The starting design was a 68-residue minibinder that laid two helices against a largely helical face of its target, ferredoxin.

Target sequence: MTRIQYQDCIEACLKCMNACNFSYVSSLKEYDLALLRDCIRMDRECADICAYAIQAMTRQSPFVAEICRLCADICEATARECGRYEQTHCRNCINACLACARACREISDAVAVMI

Starting binder: IQAFRDFKKPFAKAVKLYKKIKKYAEENPTEDNISLAADLLAAIKKLERFIEQYEREEAEERRRRGLS

Computed backbone of the complex, before any changes:
């Protein structure tokens, strides 16, 4: 029987949270702050949900699958918005968000199969 | 504009999930379960404010441009 291992997903969520927070701070320093306003708002939301998903996984919540699906949805939306911009910190955020979304969906799917 | 629309569907999912987690915490009132419910509610309220702000800004822009 394969046990679900959260560690890779936890690491992906940590990297995503860090990349989004860095993107947020970097975007606030841009000369044309109004251009990046949507990305800034989405960076904050994505970072917060990644932290929440980490808590759910480390505490082994019975809701981990639904929380990870929510996290994946938000990370994918953030990656789409940040993909509208060419700044380097936006590219790093996109990559981390897509990796996190993939890891979160793998956890959600694995839990659903066990039920 | 697309940004706030992308968050409406996850917002609805988050509200539905909160109701489930809150009920579970009421039936099993451990600190972890109560905390998990409280943290999701805080995230939902923050997301709601951003969605409402986007909708307000979009409506104001349409009025300014003469669109309805």
């Amino acid at each position: 029987m394969t046990r679900i291992q959260y560690q890779d997903c936890i690491e992906a969520c940590l990297k995503c949270m860090n990349a989004c927070n860095f993107s947020y701070v970097s975007s606030l320093k841009e000369y044309d702050l109004a251009l990046l306003r949507d990305c800034i708002r989405m960076d904050r939301e994505c970072a917060d949900i990644c932290a929440y998903a980490i808590q759910a996984m480390t505490r082994q919540s019975p809701f981990v699958a639904e929380i990870c699906r929510l996290c994946a949805d938000i990370c994918e939306a953030t990656a789409r918005e940040c993909g509208r911009y060419e700044q380097t910190h936006c590219r790093n955020c996109i990559n981390a968000c897509l990796a996190c979304a993939r890891a979160c969906r793998e956890i959600s799917d694995a839990v659903a199969v066990m039920i | 504009i697309q940004a706030f629309r992308d968050f409406k569907k996850p917002f609805a999912k988050a509200v539905k999930l909160y109701k489930k987690i809150k009920k579970y915490a009421e039936e099993n009132p451990t600190e972890d379960n109560i905390s998990l419910a409280a943290d999701l509610l805080a995230a939902i309220k923050k997301l709601e404010r951003f969605i409402e702000q986007y909708e307000r800004e979009e409506a104001e822009e349409r009025r300014r441009r003469g669109l309805s």

Along the binder's first helix, F7, P10, A14, L17, I21 and Y24 covered a mostly nonpolar strip running from target M42 and I74 to F63, with salt bridges at its edge. The second helix set L36, D39 and L40 around target Y52 and reached target R41 through E57. All structures and binding outcomes described here were computed, and none was measured. Each mutant was compared with its parent, the best design up to that point.

## Mutant 1: A43→F + K46→R

Both edits lay in the binder's second helix, where A43 only grazed target E45, and K46 paired with target D48 close to the like charge of R44. The mutant came out ahead in the prediction and became the parent. F43 lay against target E45, D48, I49 and I74, R46 kept the bridge to D48, and binder E57 gained one to target R37. The ring may have filled space that alanine left empty, although neither edit was tried alone.

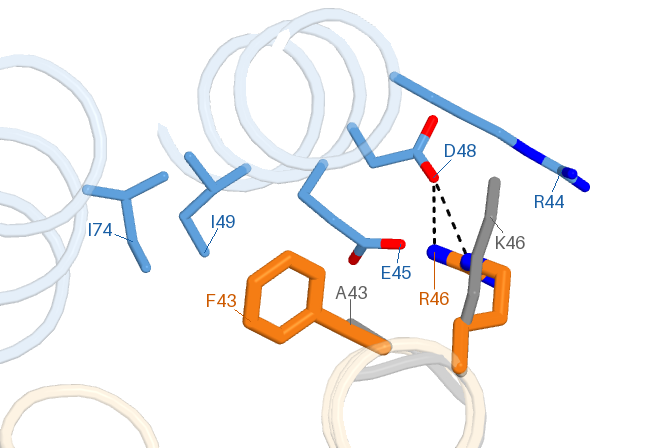
A43→F + K46→R beside target R44, E45, D48, I49 and I74, with old side chains gray, new ones orange and target residues blue. The close-ups each come from a single predicted structure, whose polar contacts are dashed; the text goes by what most predictions agree on, which may be fewer bonds.

## Mutant 2: F50→V

Farther along that helix, F50 rested on target R41 and M42. Shrinking it to valine was predicted to be harmless, and the parent was retained. V50 touched target E45 instead, which suggested that the ring's contacts were dispensable.

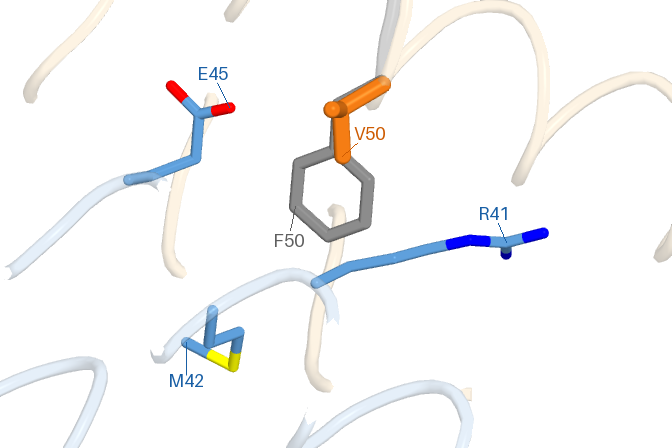
F50→V with target R41, M42 and E45.

## Mutant 3: L36→M

Methionine replaced the second helix's L36, which contacted target Y52 and I67 and made a backbone hydrogen bond to Y52. The prediction was essentially unchanged, so the parent stayed. M36 preserved both interactions with Y52 and traded I67 for target A56, while binder R46 gained a bridge to target E45. One flexible nonpolar side chain apparently served as well as another.

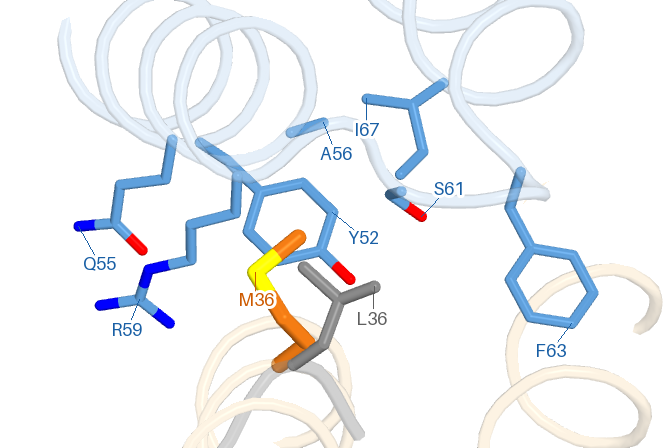
L36→M among target residues including Y52, A56 and I67.

## Mutant 4: L40→Q

One turn away, binder L40 also leaned on target Y52. With glutamine there, the mutant was expected to be a far weaker binder and was set aside. Q40 still touched Y52 and added a hydrogen bond to it, while binder F43 lost contact with target E45. The new bond probably could not repay the cost of taking a polar amide out of water.

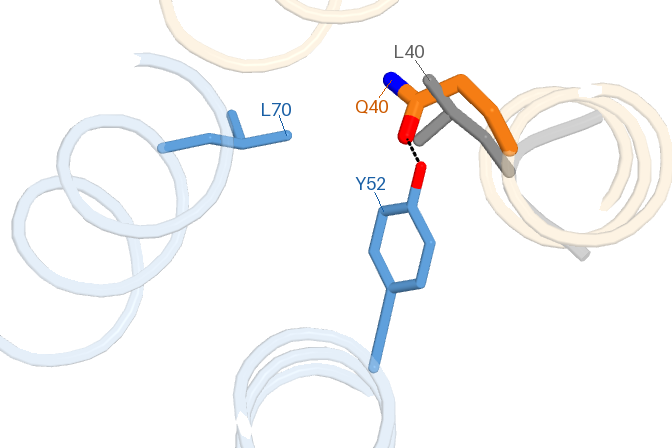
L40→Q with target Y52 and L70.

## Mutant 5: L40→Y

The same leucine against target Y52 was next changed to tyrosine. This mutant came out far behind in the prediction, and leucine was kept. Y40 reached target L70 as well as Y52, but binder Q53 and Y54 lost their packing against target R41 and D38, respectively. Together with the glutamine result, this suggested a site that suited a nonpolar side chain of moderate size.

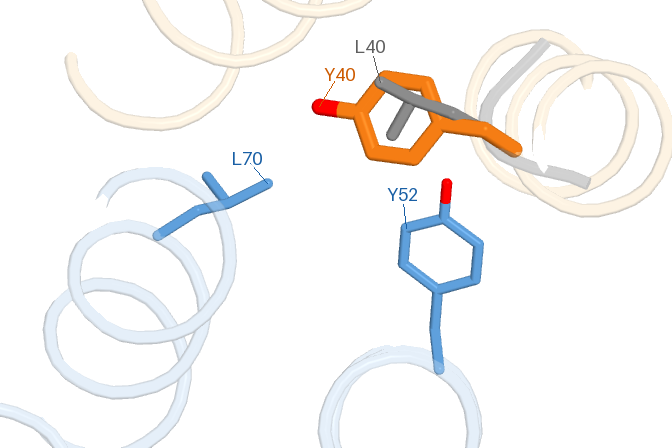
L40→Y with target Y52 and L70.

## Mutant 6: Y24→E

Near the end of the first helix, Y24 covered target loop residues P62 and F63. Glutamate was expected neither to help nor to hurt, and was not adopted. E24 held on to F63 alone, and binder R46 gained a bridge to target E45. Covering P62 seemed to matter little.

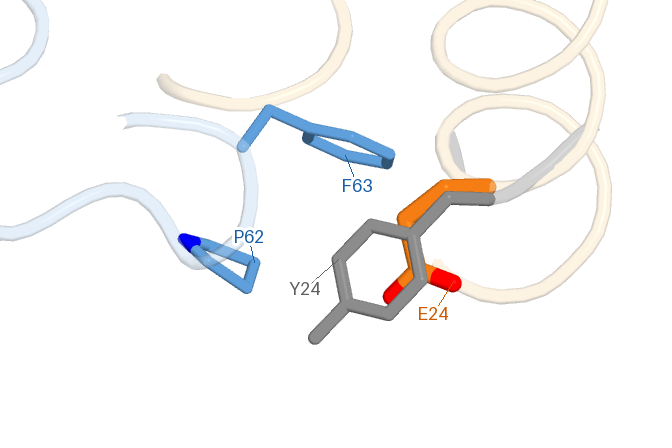
Y24→E beside target P62 and F63.

## Mutant 7: F11→Y

This edit added a hydroxyl to F11, a first-helix residue with no consistent target contact. The mutant drew level in the prediction, leaving the parent in place. Y11 likewise stayed clear of the target, the likely reason it made so little difference.

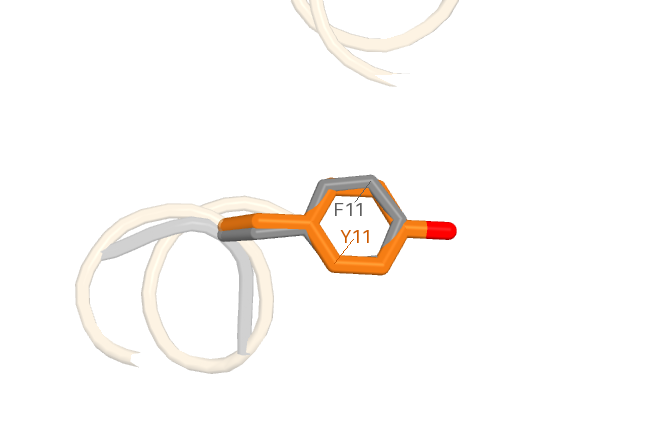
F11→Y, with no target residue near enough to be drawn.

## Mutant 8: A3→M + L17→H

In the first helix, A3 sat against target D38 and E81, and L17 against target F63, E66 and I67. Replacing them with methionine and histidine gave a mutant predicted to bind much more weakly, and both edits were dropped. The binder shifted on the target. M3 merely brushed target R84, while H17 hydrogen-bonded to target E66 and lay against R69 and L70. Binder F7 left target E45, I74 and A77 for E81. Either added bulk at position 3 or polarity at position 17 could have displaced the helix.

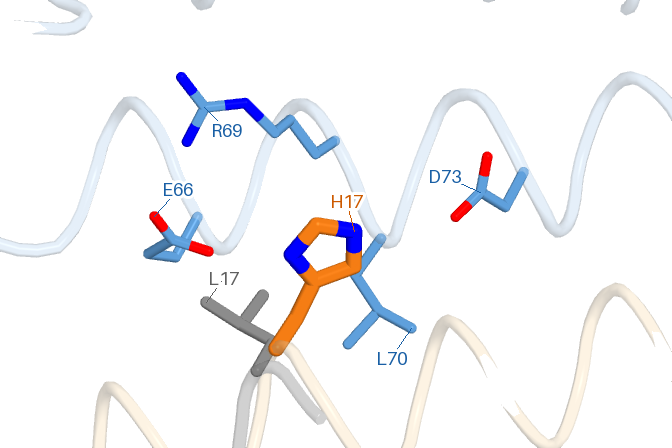
L17→H with target E66, R69, L70 and D73, the old binder overlaid on the new pose.

## Mutant 9: A14→T

Midway along the first helix, A14 faced target L70. Threonine was predicted to be harmful, so alanine remained. T14 still met L70, but binder P10 lost contact with target I74. A branched, polar side chain may have fitted this close approach poorly, and threonine also favors helices less than alanine does.

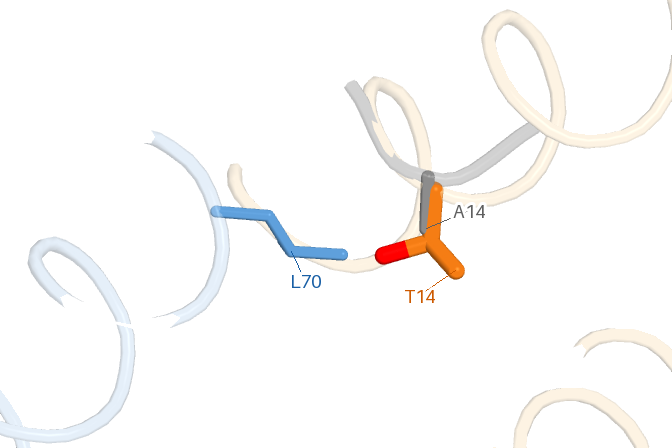
A14→T opposite target L70.

## Mutant 10: S35→N + E57→K

In the parent's second helix, S35 lightly touched target R59, and E57 formed salt bridges with target R37 and R41. Together, the edits were predicted to be harmless, and neither was carried forward. N35 remained at the fringe of R59, while K57 put a positive charge near both arginines. The contacts did not explain this tolerance, though water may have screened the charges.

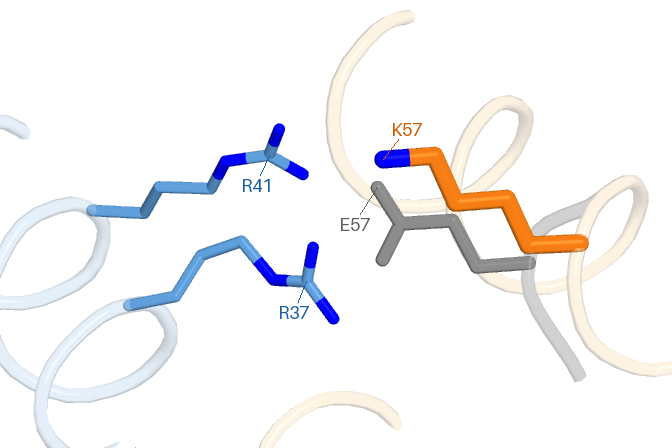
E57→K near target R37 and R41.

## Mutant 11: I1→N

The binder's first residue, I1, lay outside the helix and made only glancing contact with target D38. Asparagine was expected to help, and this mutant became the parent, carrying F43 and R46 with it. N1 also just skimmed D38, so the contacts offered no clear explanation. A polar residue may simply have suited an exposed chain end.

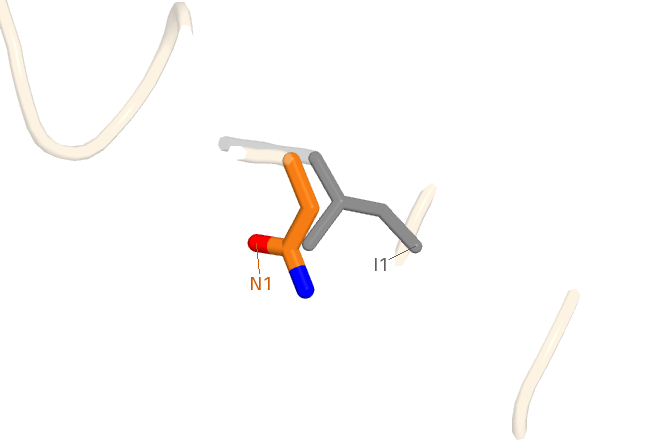
I1→N, with no target residue close enough to be shown.

## Mutant 12: F43→I

Isoleucine replaced binder F43, whose ring lay against target E45, D48, I49 and I74. The mutant was predicted to bind about as tightly as the parent, which kept phenylalanine. I43 contacted target D48, I49 and Y52, and binder Q53 gained a hydrogen bond to target R41. The site seemed to accept a sizable hydrophobic group whether or not it was aromatic.

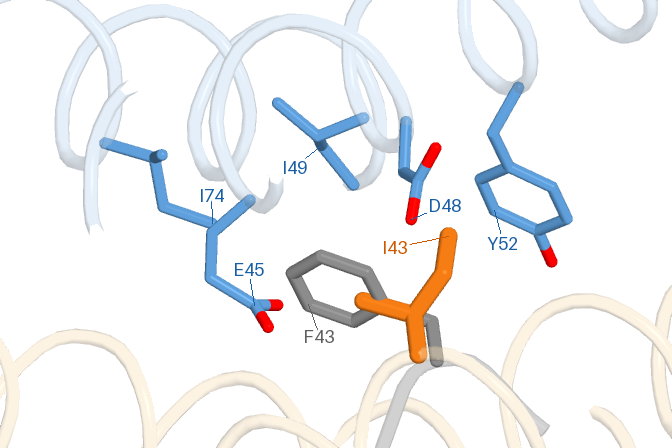
F43→I among target E45, D48, I49, Y52 and I74.

## Mutant 13: R46→E

This edit reversed the charge of binder R46, the salt-bridge partner of target D48. It came out neither ahead nor behind in the prediction, and arginine stayed. E46 lost the bridge and sat near the like charge of target E45, implying that this ion pair contributed little.

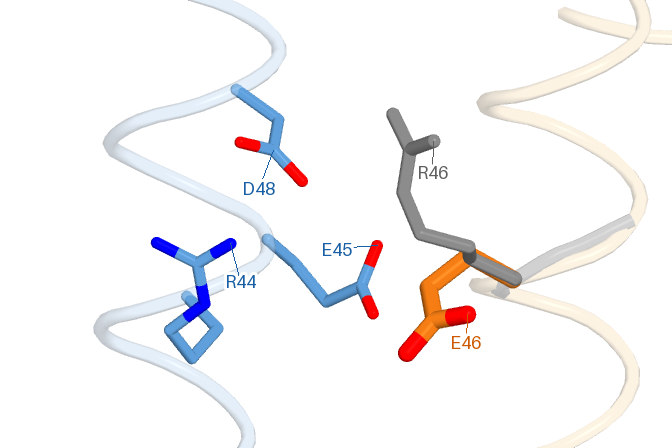
R46→E with target R44, E45 and D48.

## Mutant 14: D32→E

At the start of the second helix, D32 rested against target R59. Lengthening it to glutamate was predicted to be neutral, and the parent stood. E32 made no lasting target contact, and binder S35 lost its hydrogen bond to R59. That end of the interface probably bore little load.

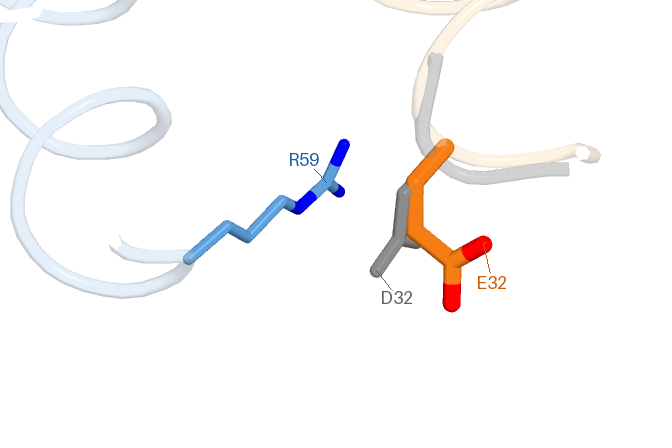
D32→E beside target R59.

## Mutant 15: F50→E

Binder F50, lying on target R41 and M42, was now replaced with an acid. Predicted binding hardly moved, and the edit was not kept. E50 lay along R41 and formed a salt bridge with it, but also approached target E45. Attraction and repulsion may have offset each other, although the valine result pointed to a generally permissive position.

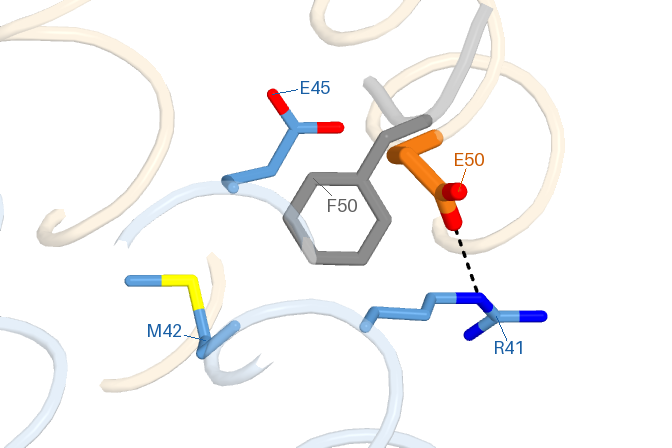
F50→E with target R41, M42 and E45.

## Mutant 16: A3→E

Glutamate replaced binder A3, which touched target D38 and E81. The mutant was expected to be an equally good binder, and the parent was unchanged. E3 lay against target R80 and bridged to R84, near the like charge of E81, while binder D6 lost contact with target A77. The position evidently had room for a longer side chain, perhaps with gains and losses in balance.

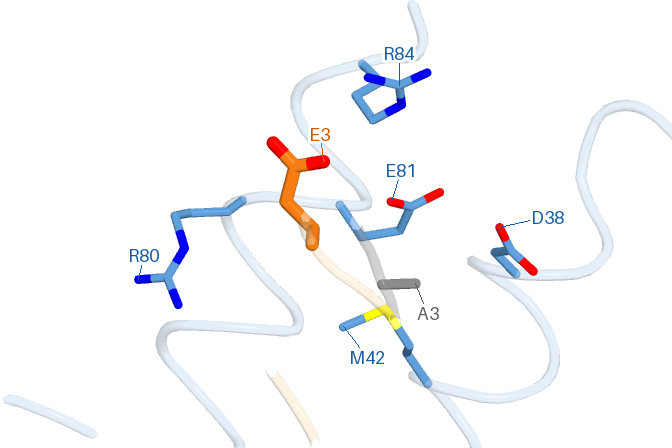
A3→E among target D38, M42, R80, E81 and R84.

## Mutant 17: L40→Y

Tyrosine again replaced binder L40 against target Y52, this time in the parent carrying N1. The edit was expected to hurt and was discarded, though the penalty was smaller than before. Y40 once more reached both Y52 and L70, while binder I21 lost target I67 and binder F43 lost target E45. In both parents, accommodating the larger ring seemed to disturb packing elsewhere.

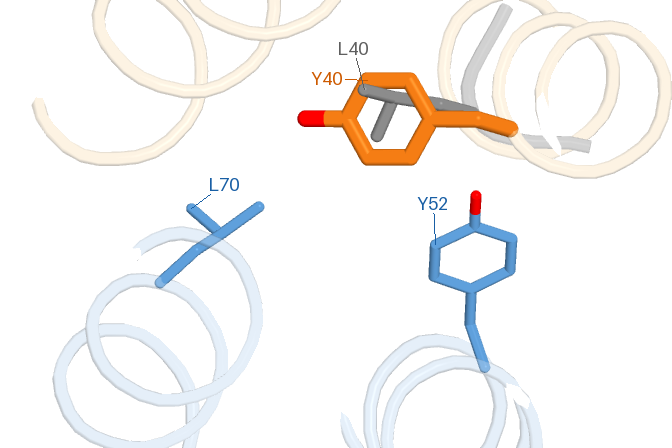
L40→Y beside target Y52 and L70.

## Mutant 18: D39→G

This edit removed the side chain of D39, another second-helix neighbor of target Y52. The mutant tied with the parent in the prediction and was not taken forward. G39 scarcely reached Y52, and binder R46 took over from F43 in packing against target D48. The aspartate apparently mattered much less than the adjacent leucine.

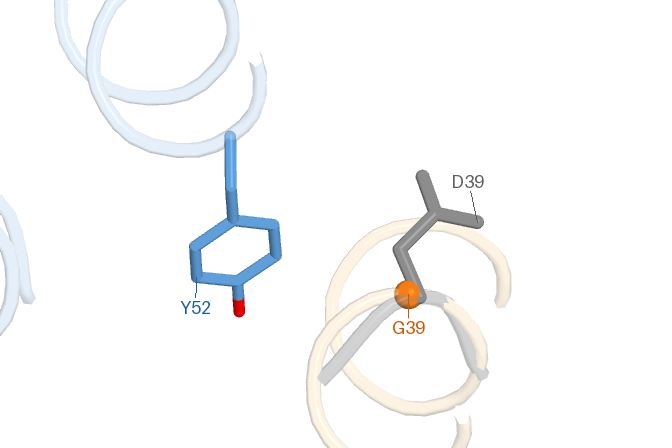
D39→G next to target Y52.

## Mutant 19: P10→F

Within the first helix, P10 sat against target D73 and I74. With phenylalanine in its place, the mutant was predicted to bind more tightly and became the parent. F10 retained those contacts and extended to target M42 and A77, while binder F7 gave up I74 and A77 and gained target R41. The ring probably covered the nonpolar patch more fully. Removing proline, which cannot donate a backbone hydrogen bond, may also have steadied the helix.

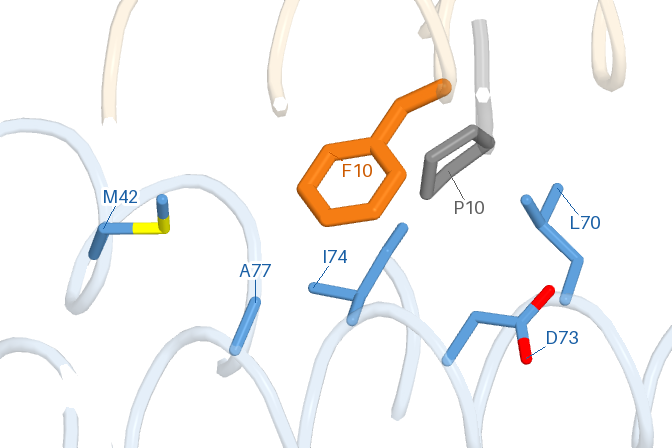
P10→F with target M42, L70, D73, I74 and A77.

## What the target wants from a binder

The best design was mutant 19, which carried I1→N + P10→F + A43→F + K46→R. It came out far ahead of the starting design in the prediction, and its interface was modelled with confidence.

Final binder: NQAFRDFKKFFAKAVKLYKKIKKYAEENPTEDNISLAADLLAFIKRLERFIEQYEREEAEERRRRGLS

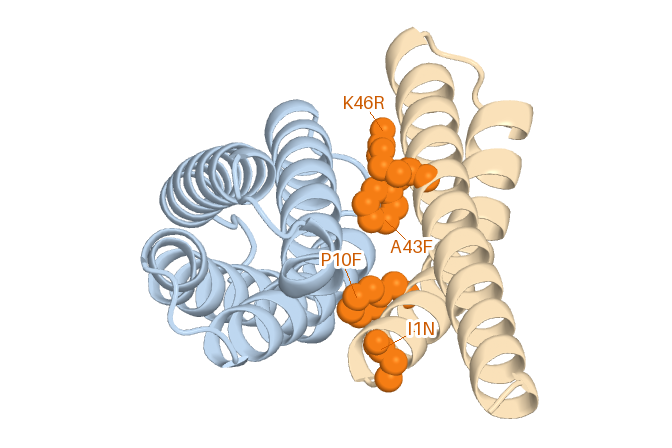
The final complex, with the target pale blue, the binder pale orange and side chains that differ from the start as orange spheres.

The predictions favored nonpolar coverage of target M42, I49, Y52, L70 and I74, with side chains sized to each site. On the binder, that meant phenylalanine over proline at position 10, a small alanine at 14 and leucine at 40. Phenylalanine and isoleucine served equally at 43, although the gain over alanine was never separated from K46→R. Binder F7, L17, I21 and L36 completed the hydrophobic face. At the chain end, asparagine was preferred to isoleucine, and it hydrogen-bonded to target D38 in the final model.

The predictions disfavored a polar or bulky replacement for binder L40, threonine at 14, and the combination A3→M + L17→H. They were largely indifferent to the edits tried at binder positions 11, 24, 32, 36, 39 and 50, and even to charge reversal at 46 or, alongside S35→N, at 57. For predicted binding to this surface, a well-fitted hydrophobic center appeared to count for more than the salt bridges tested around it.